# Designing a minibinder for an EthD family reductase

The target is an EthD family reductase from Stappiaceae.

Target sequence: MSATLHVMYPTGEGLTFDHDYYAGHHMKLVRDGLGDVAESMSASRGIAGGPDIPPGYFAVFTLSVASLDVLQGALANSQAILDDIPNYYNGRPTILIGETIQ

Starting binder sequence: SNEFYVPKLGAPPAVFEFFARRDLEKGEKAGKLKEVEKRVKKQYKEFLKYSAKFDKKLEKRRKKKQ

Computed backbone of the complex, before any changes:
């Protein structure tokens, strides 16, 4: 059973997100730091929340790793990745820690 | 080992609490609760310091015209 981490970047009044920085510089940091432990990873840009409804999130990142212990170790060694967040987003991400259903 | 380390996401304290609780439970089962409890308290103080630094970076970014 794999552990998952979801980092979600909510939209909101006064919030900004630098999509080019995120897709380029930040995602390179992510691949370099987490690539060896990731079973999978993806990042999605928000485009809609429904018909005529803007997206509720600028982006959503998903990571799958072998276990919660692996996730804890990966996050403990990801200081540079985490410290980079304010360089592209002026809000606080929402975090979900999960496990795969299948 | 120093791998007992709670992430500093600049994010909600719930992430810290989740991993801290796991480690306290493991420590209790291993007969090392006081040792793990001391480490968690030290890590919580460090988490608060990093959270404050994260807040300052957000404030600096907000002061740039966007």
């Amino acid at each position: 059973m794999s552990a998952t981490l979801h980092v979600m970047y909510p939209t909101g009044e006064g919030l900004t997100f630098d999509h080019d920085y995120y897709a380029g510089h930040h995602m390179k940091l992510v691949r370099d730091g987490l690539g060896d432990v990731a079973e999978s990873m993806s990042a999605s840009r928000g485009i809609a929340g429904g018909p005529d409804i803007p997206p509720g999130y600028f982006a959503v990142f998903t990571l799958s790793v072998a276990s919660l212990d692996v996730l804890q170790g990966a996050l403990a060694n990801s200081q540079a990745i985490l410290d980079d967040i304010p360089n592209y987003y002026n809000g606080r991400p929402t975090i979900l820690i999960g496990e795969t259903i299948q | 080992s120093n791998e007992f380390y709670v992430p500093k996401l600049g994010a909600p304290p719930a992430v810290f609490e989740f991993f801290a609780r796991r480690d306290l439970e493991k420590g209790e089962k291993a007969g090392k609760l006081k040792e793990v409890e001391k480490r968690v308290k030290k890590q919580y103080k460090e988490f608060l310091k990093y959270s404050a630094k994260f807040d300052k970076k957000l404030e600096k970014r907000r002061k740039k015209k966007q």

All structures here are computed rather than measured, as is every verdict on whether a swap strengthens, weakens or preserves binding.

## The binder's loop and first helix

Step 1. What does p.Ala11Gly, in the binder's loop, do to the predicted strength of the complex?

Result: It strengthens it. Both alanine and glycine only graze target Arg92. Elsewhere, binder Tyr50 gains a hydrogen bond to target Gln79, while binder Lys57 loses one to the backbone of target Asp83. Glycine's flexibility may let the loop settle more comfortably. This variant becomes the incumbent, the design on which further swaps are made.

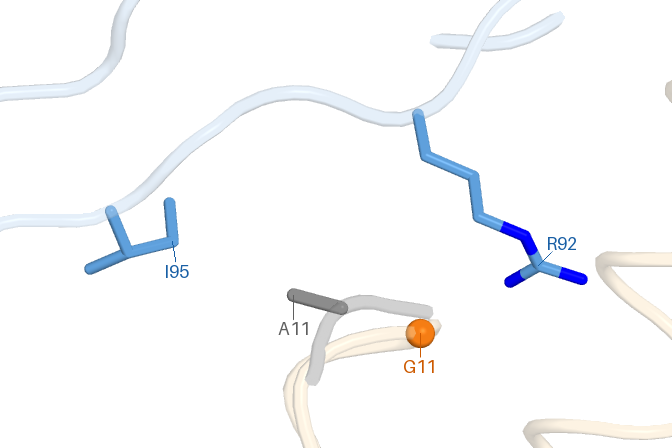
The swap p.Ala11Gly near target Arg92 and Ile95, with the old side chain gray, the new one orange and target residues blue. Each close-up shows one of several predicted models, with close polar atoms joined by dashes; some don't hold up in repeat predictions, and the text doesn't count them.

Step 2. Can a variant with p.Pro12Asp in the loop and p.Arg22Met in helix 1 out-bind the incumbent?

Result: Yes, it is predicted to, and both swaps are kept. Binder Pro12 rests against target Ile95, which aspartate only brushes. Binder Met22 keeps arginine's contact with target Leu68 but gives up the salt bridge to target Asp69. Methionine may suit that leucine, or removing proline may relax the loop; neither swap can be credited alone.

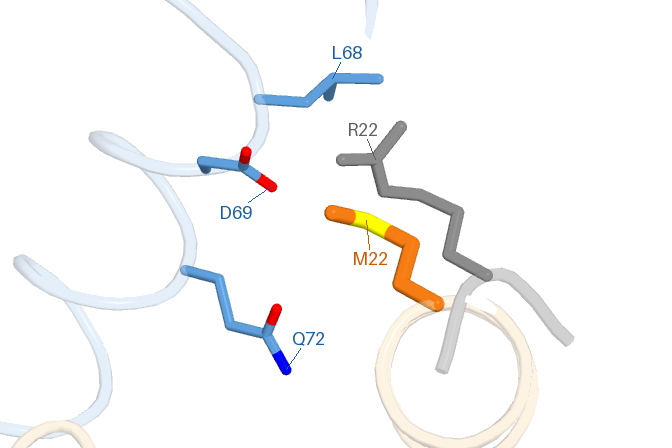
The swap p.Arg22Met beside target Leu68, Asp69 and Gln72.

## Helix 2 and the surface around target Gln79

Step 3. Is p.Ser51Val, in helix 2, a help, a hindrance or neither for binding?

Result: A predicted hindrance, so serine stays. Either residue makes only glancing contact with target Arg92, though binder Leu58 loses touch with target Gly91. The contacts offer no clear explanation.

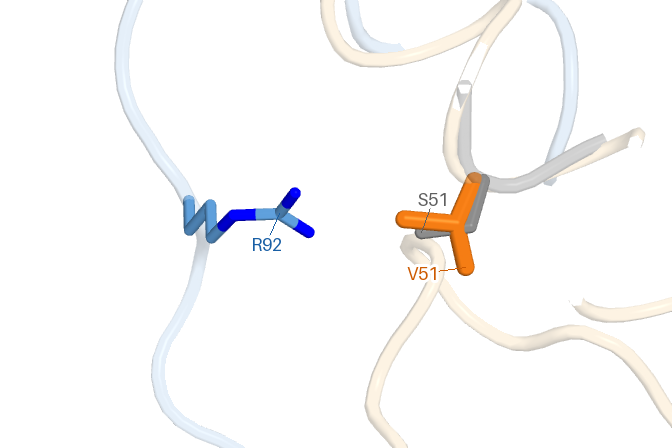
The swap p.Ser51Val beside target Arg92.

Step 4. What does p.Arg61Lys, in helix 2, do to the strength of the complex?

Result: It weakens the modelled complex and is dropped. Arginine hydrogen-bonds to the backbone of target Asn87 and lies along target Tyr88, Tyr89 and Asn90, whereas lysine meets only target Pro86. The charge is unchanged, so arginine's broad, flat guanidinium group probably matters.

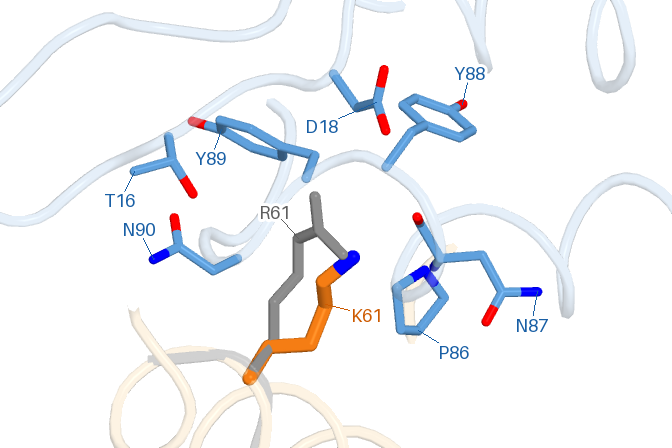
The swap p.Arg61Lys near target Pro86, Asn87, Tyr88, Tyr89 and Asn90.

Step 5. Can the loop variant p.Lys8Gln out-bind the incumbent?

Result: No, its predicted binding falls far short, and lysine stays. The backbone of binder Lys8 hydrogen-bonds to target Gln79, while glutamine merely skims target Gln79 and Leu82. Binder Tyr5 also loses its bond to that target glutamine. This suggests a shifted loop, but does not fully explain so large a drop.

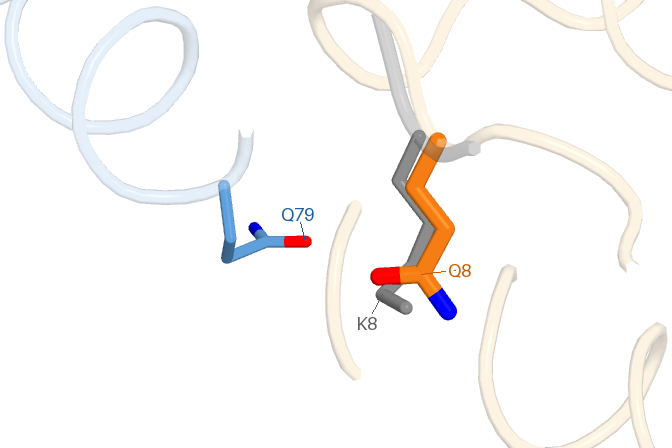
The swap p.Lys8Gln beside target Gln79.

Step 6. What is the verdict on p.Tyr50Arg, in helix 2: help, hindrance or neither?

Result: A large hindrance to predicted binding, so it is discarded. Tyrosine both leans on target Asp83 and hydrogen-bonds to it. Arginine could in principle pair with that acid, but lies against target Gln79 instead, and binder Tyr5 and Lys8 lose their bonds to that glutamine. Opposite charges do not guarantee a salt bridge.

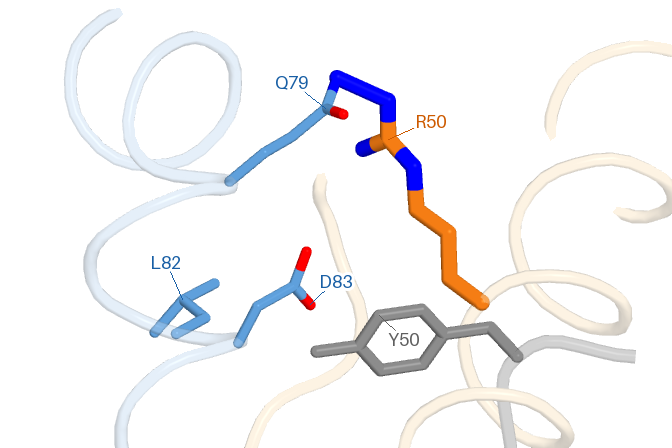
The swap p.Tyr50Arg near target Gln79, Leu82 and Asp83.

Step 7. What does p.Tyr50Asn, at the same position, do to the strength of the complex?

Result: It greatly weakens the modelled complex, and tyrosine remains. The shorter asparagine loses target Asp83 and scarcely reaches target Gln79, while the binder's loop sheds backbone bonds to target Gln79 and Arg92. Both replacements can donate hydrogen bonds, so tyrosine's advantage may be a rigid ring that holds its hydroxyl in place.

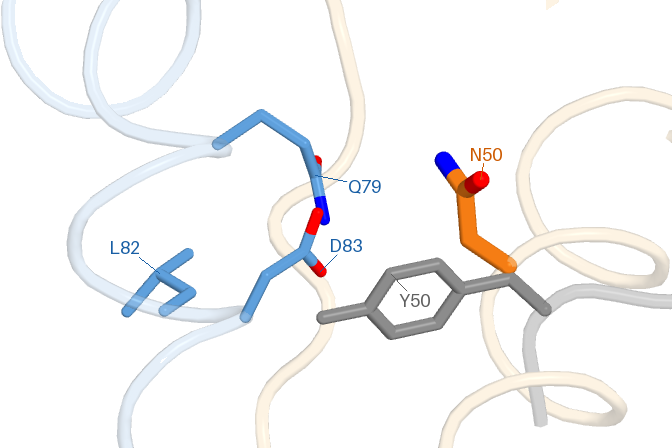
The swap p.Tyr50Asn near target Gln79, Leu82 and Asp83.

## The target's leucine-rich surface

Step 8. Can p.Met22Ser, in helix 1, make a tighter binder than the incumbent?

Result: No, it falls short in the prediction, and methionine stays. Methionine sits against target Leu68, whereas serine has no lasting contact with the target. A small polar side chain probably leaves that hydrophobic spot uncovered.

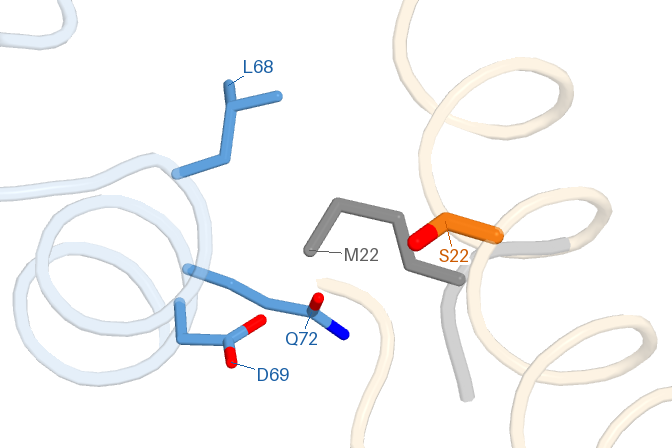
The swap p.Met22Ser near target Leu68, Asp69 and Gln72.

Step 9. Does p.Leu9Trp, in the loop, help binding, hinder it or do neither?

Result: It hinders predicted binding and is not kept. Tryptophan retains leucine's contacts with target Leu5, Leu82 and Ile95 and adds target Leu75. However, binder Tyr5 and Lys8 lose their bonds to target Gln79, and binder Tyr50 no longer presses against target Asp83. The bulky ring may gain its contact by displacing other parts of the binder.

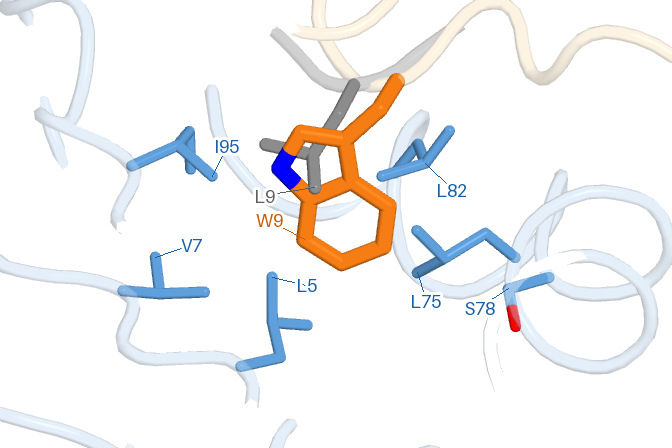
The swap p.Leu9Trp among target Leu5, Leu75, Leu82 and Ile95.

## Around target Pro86

Step 10. What do p.Lys26His in helix 1 and p.Leu58Glu in helix 2 together do to the strength of the complex?

Result: They weaken it greatly in the prediction, and both are dropped. In the incumbent, binder Lys26 forms a salt bridge with target Asp69 and a hydrogen bond with target Gln72, while binder Leu58 covers target Pro86, Asn90 and Gly91. The variant cannot be placed reliably on the target, so its contacts are unknown. Losing the salt bridge, burying an acid or both could be responsible.

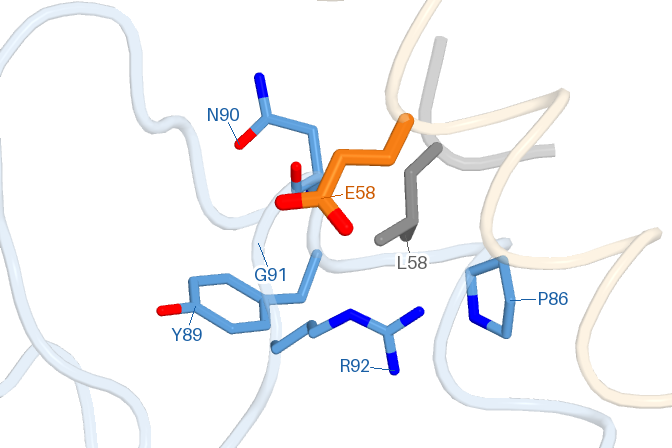
The swap p.Leu58Glu near target Pro86, Asn90, Gly91 and Arg92, with the variant laid onto the earlier design's pose.

Step 11. Can the helix 2 variant p.Leu58Val out-bind the incumbent?

Result: No, it is predicted to roughly tie, so leucine stays. Valine keeps the contacts with target Pro86 and Asn90 but loses target Gly91. A smaller hydrophobic side chain seems sufficient here.

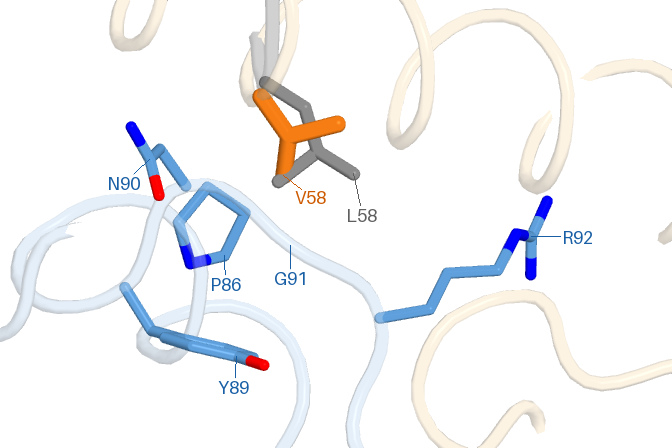
The swap p.Leu58Val near target Pro86, Asn90 and Gly91.

Step 12. Is p.Lys57Arg, in helix 2, a help, a hindrance or neither?

Result: Neither, really, for predicted binding, and lysine stays. Arginine preserves the contact with target Pro86 and adds hydrogen bonds to target Asn87 and the backbone of target Asp83. Those bonds may only repay the cost of displacing water and immobilizing a long side chain.

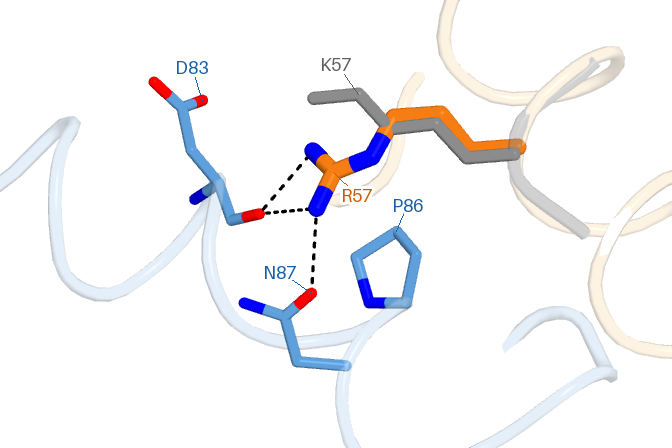
The swap p.Lys57Arg beside target Asp83, Pro86 and Asn87.

Step 13. What does p.Phe54Leu, in helix 2, do to the strength of the complex?

Result: It weakens the computed complex, so phenylalanine is retained. The ring spans target Ile85 and Pro86, but leucine reaches only the proline. Nearby, binder Tyr50 and Leu58 also lose some packing. Hydrophobicity alone appears insufficient without the ring's reach.

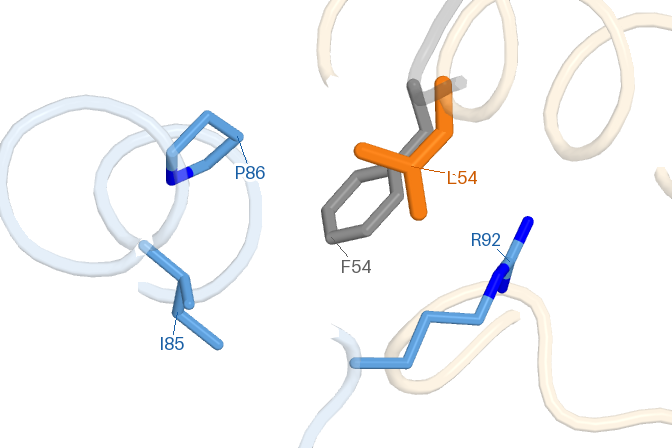
The swap p.Phe54Leu near target Ile85, Pro86 and Arg92.

## The binder's loop and the helices beside it

Step 14. Can a variant with p.Lys8Pro in the loop and p.Met22Arg in helix 1 out-bind the incumbent?

Result: No, it is predicted to fall short, and neither swap is kept. Binder Arg22 still touches target Leu68 and restores the salt bridge to target Asp69. Binder Pro8 loses lysine's backbone bond to target Gln79 and finds no stable partner. Proline may constrain the loop unfavorably, but the effects of the two swaps cannot be separated.

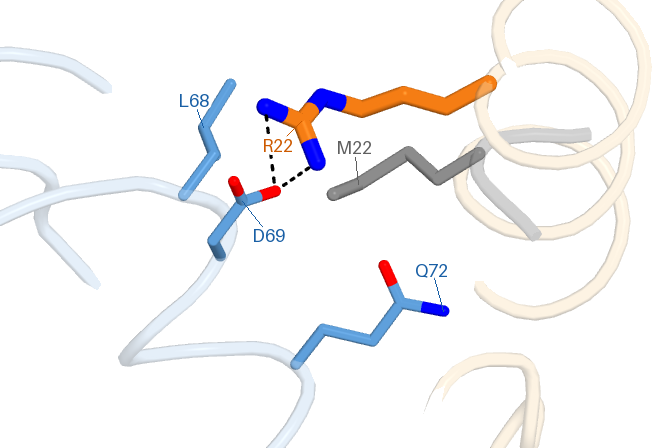
The swap p.Met22Arg beside target Leu68, Asp69 and Gln72.

Step 15. What is the verdict on p.Val15Trp, in helix 1: help, hindrance or neither?

Result: A hindrance to predicted binding, so valine stays. Valine touches target Ile95, and tryptophan extends to target Ile97 as well. Yet binder Phe18 comes away from target Leu68, and binder Gly11 loses its backbone bond to target Arg92. The large ring may act as a wedge.

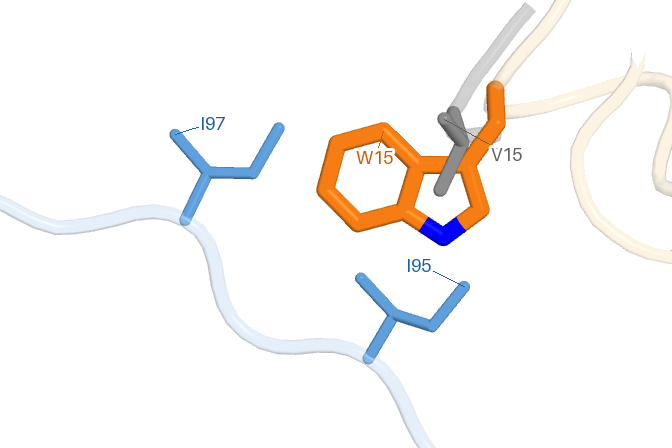
The swap p.Val15Trp beside target Ile95 and Ile97.

Step 16. What does p.Arg62His, in helix 2, do to the strength of the complex?

Result: It is predicted to weaken it, and arginine remains. Arginine lies against target Asn90 and bonds to its backbone. Histidine still hydrogen-bonds to that residue, but its packing and backbone bond move to target Gly14. Arginine's hold on target Asn90 seems the more useful arrangement.

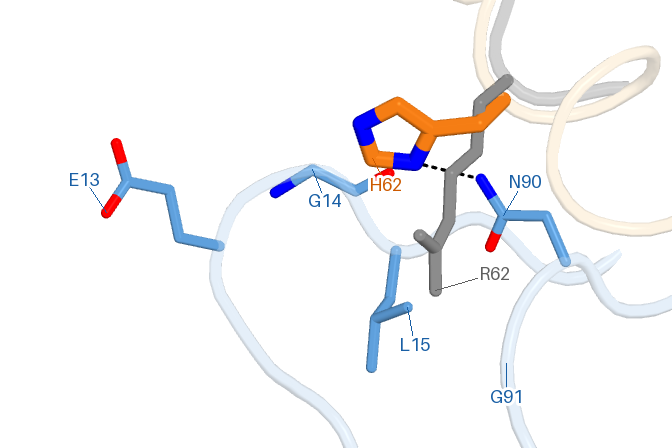
The swap p.Arg62His near target Gly14, Asn90 and Gly91.

Step 17. Can a variant with p.Leu9Met in the loop and p.Phe19Ile in helix 1 out-bind the incumbent?

Result: No, its computed binding falls far short, and both swaps are discarded. Binder Phe19 nestles among target Leu71, Gln72, Leu75 and Ile97; isoleucine keeps only target Leu75 and a backbone bond to target Gln72. Binder Met9 trades leucine's packing for faint contacts with target Leu75, Gln79 and Leu82. Losing the aromatic ring is a plausible cause, though that swap is not tested alone.

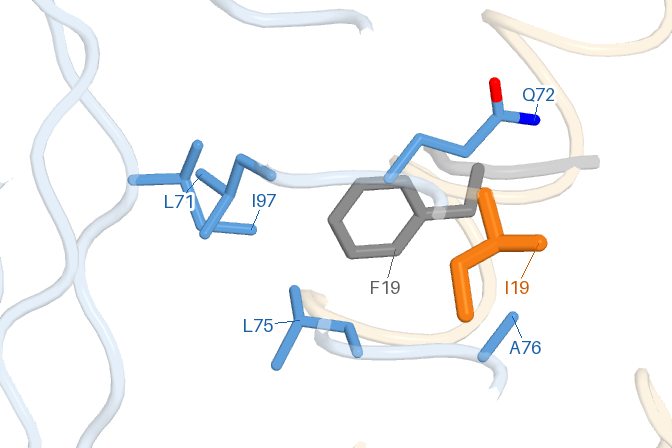
The swap p.Phe19Ile among target Leu71, Gln72, Leu75 and Ile97.

Step 18. Is p.Leu9Gly, in the loop, a help, a hindrance or neither for binding?

Result: A predicted help, and the variant becomes the incumbent. Glycine gives up leucine's contact with target Leu5 and only grazes target Leu82 and Ile95. In exchange, binder Pro7, Asp12 and Val15 settle against target Ala76, Ile95 and Ile97, respectively. A small, flexible residue may let its neighbors fit better, which agrees with tryptophan's poorer showing. Binder Tyr5 and Lys8 lose their bonds to target Gln79 here too, so that loss alone is unlikely to explain the earlier setbacks.

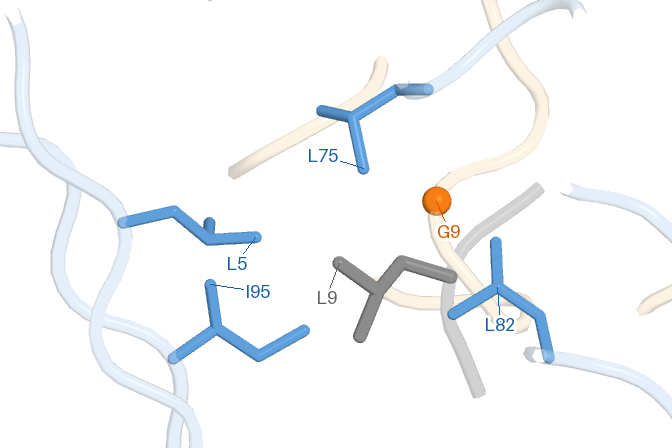
The swap p.Leu9Gly near target Leu5, Leu75, Leu82 and Ile95.

Step 19. What does p.Val6Gln, in the loop, do to the strength of the complex?

Result: It greatly weakens the modelled complex, and valine stays. Valine only brushes target Gln72, and glutamine makes no persistent contact. Next door, binder Tyr5 loses its backbone bond to target Gln72 and its contact with target Ala76, while binder Pro7 leaves target Gln72. Branched valine may shape the loop so that these neighbors reach the target.

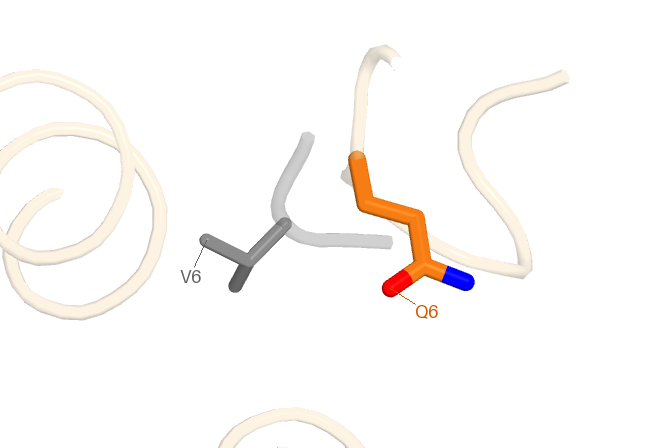
The swap p.Val6Gln, with the old binder laid onto the new pose and no target residue close enough to be drawn.

## The whole interface

The best design comes from step 18 and carries p.Leu9Gly, p.Ala11Gly, p.Pro12Asp and p.Arg22Met. It is predicted to bind far better than the starting design, and its interface is modelled with confidence.

Final binder sequence: SNEFYVPKGGGDPAVFEFFARMDLEKGEKAGKLKEVEKRVKKQYKEFLKYSAKFDKKLEKRRKKKQ

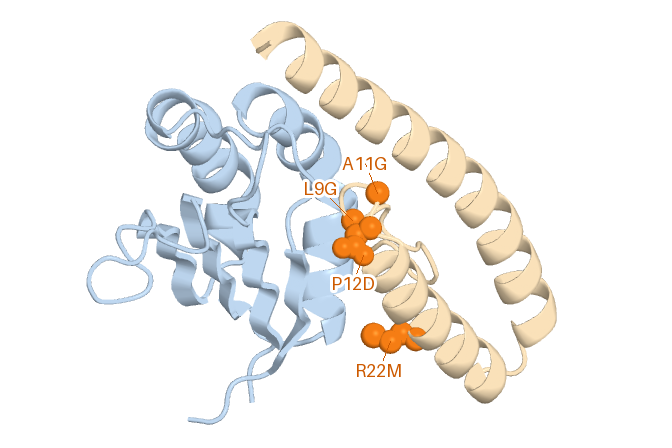
The final complex, with the target pale blue, the binder pale orange and the side chains that differ from the start as orange spheres.

## What this target wants from a binder

On helix 1, the predictions favor a hydrophobic face. Binder Phe18 and Phe19, with compact Val15 and long Met22, cover target Leu68, Leu71, Leu75, Ile95 and Ile97. At the polar edge, binder Asp23 pairs with target Gln72, and binder Lys26 with target Asp69.

On helix 2, they favor binder Tyr50 for bonding to target Asp83, aromatic Phe54 over target Ile85 and Pro86, and arginines at binder positions 61 and 62 along target Asn87 to Asn90. Binder Ser51 and Asp55 supply polar partners for target Arg92. Binder position 57 accepts lysine or arginine, and position 58 leucine or valine.

In the binder's loop, they favor glycine at positions 9 and 11, with Val6 and Lys8 retained despite little direct contact. Binder Tyr5 and Pro7 then rest on target Ala76, and the backbones of binder Gly10 and Gly11 bond to target Arg92.

The predictions disfavor tryptophan at binder positions 9 and 15, serine at 22, valine at 51, and the tested replacements of binder Tyr50, Phe54, Arg61 and Arg62. An added contact is no guarantee of better predicted binding, especially when neighboring residues lose theirs.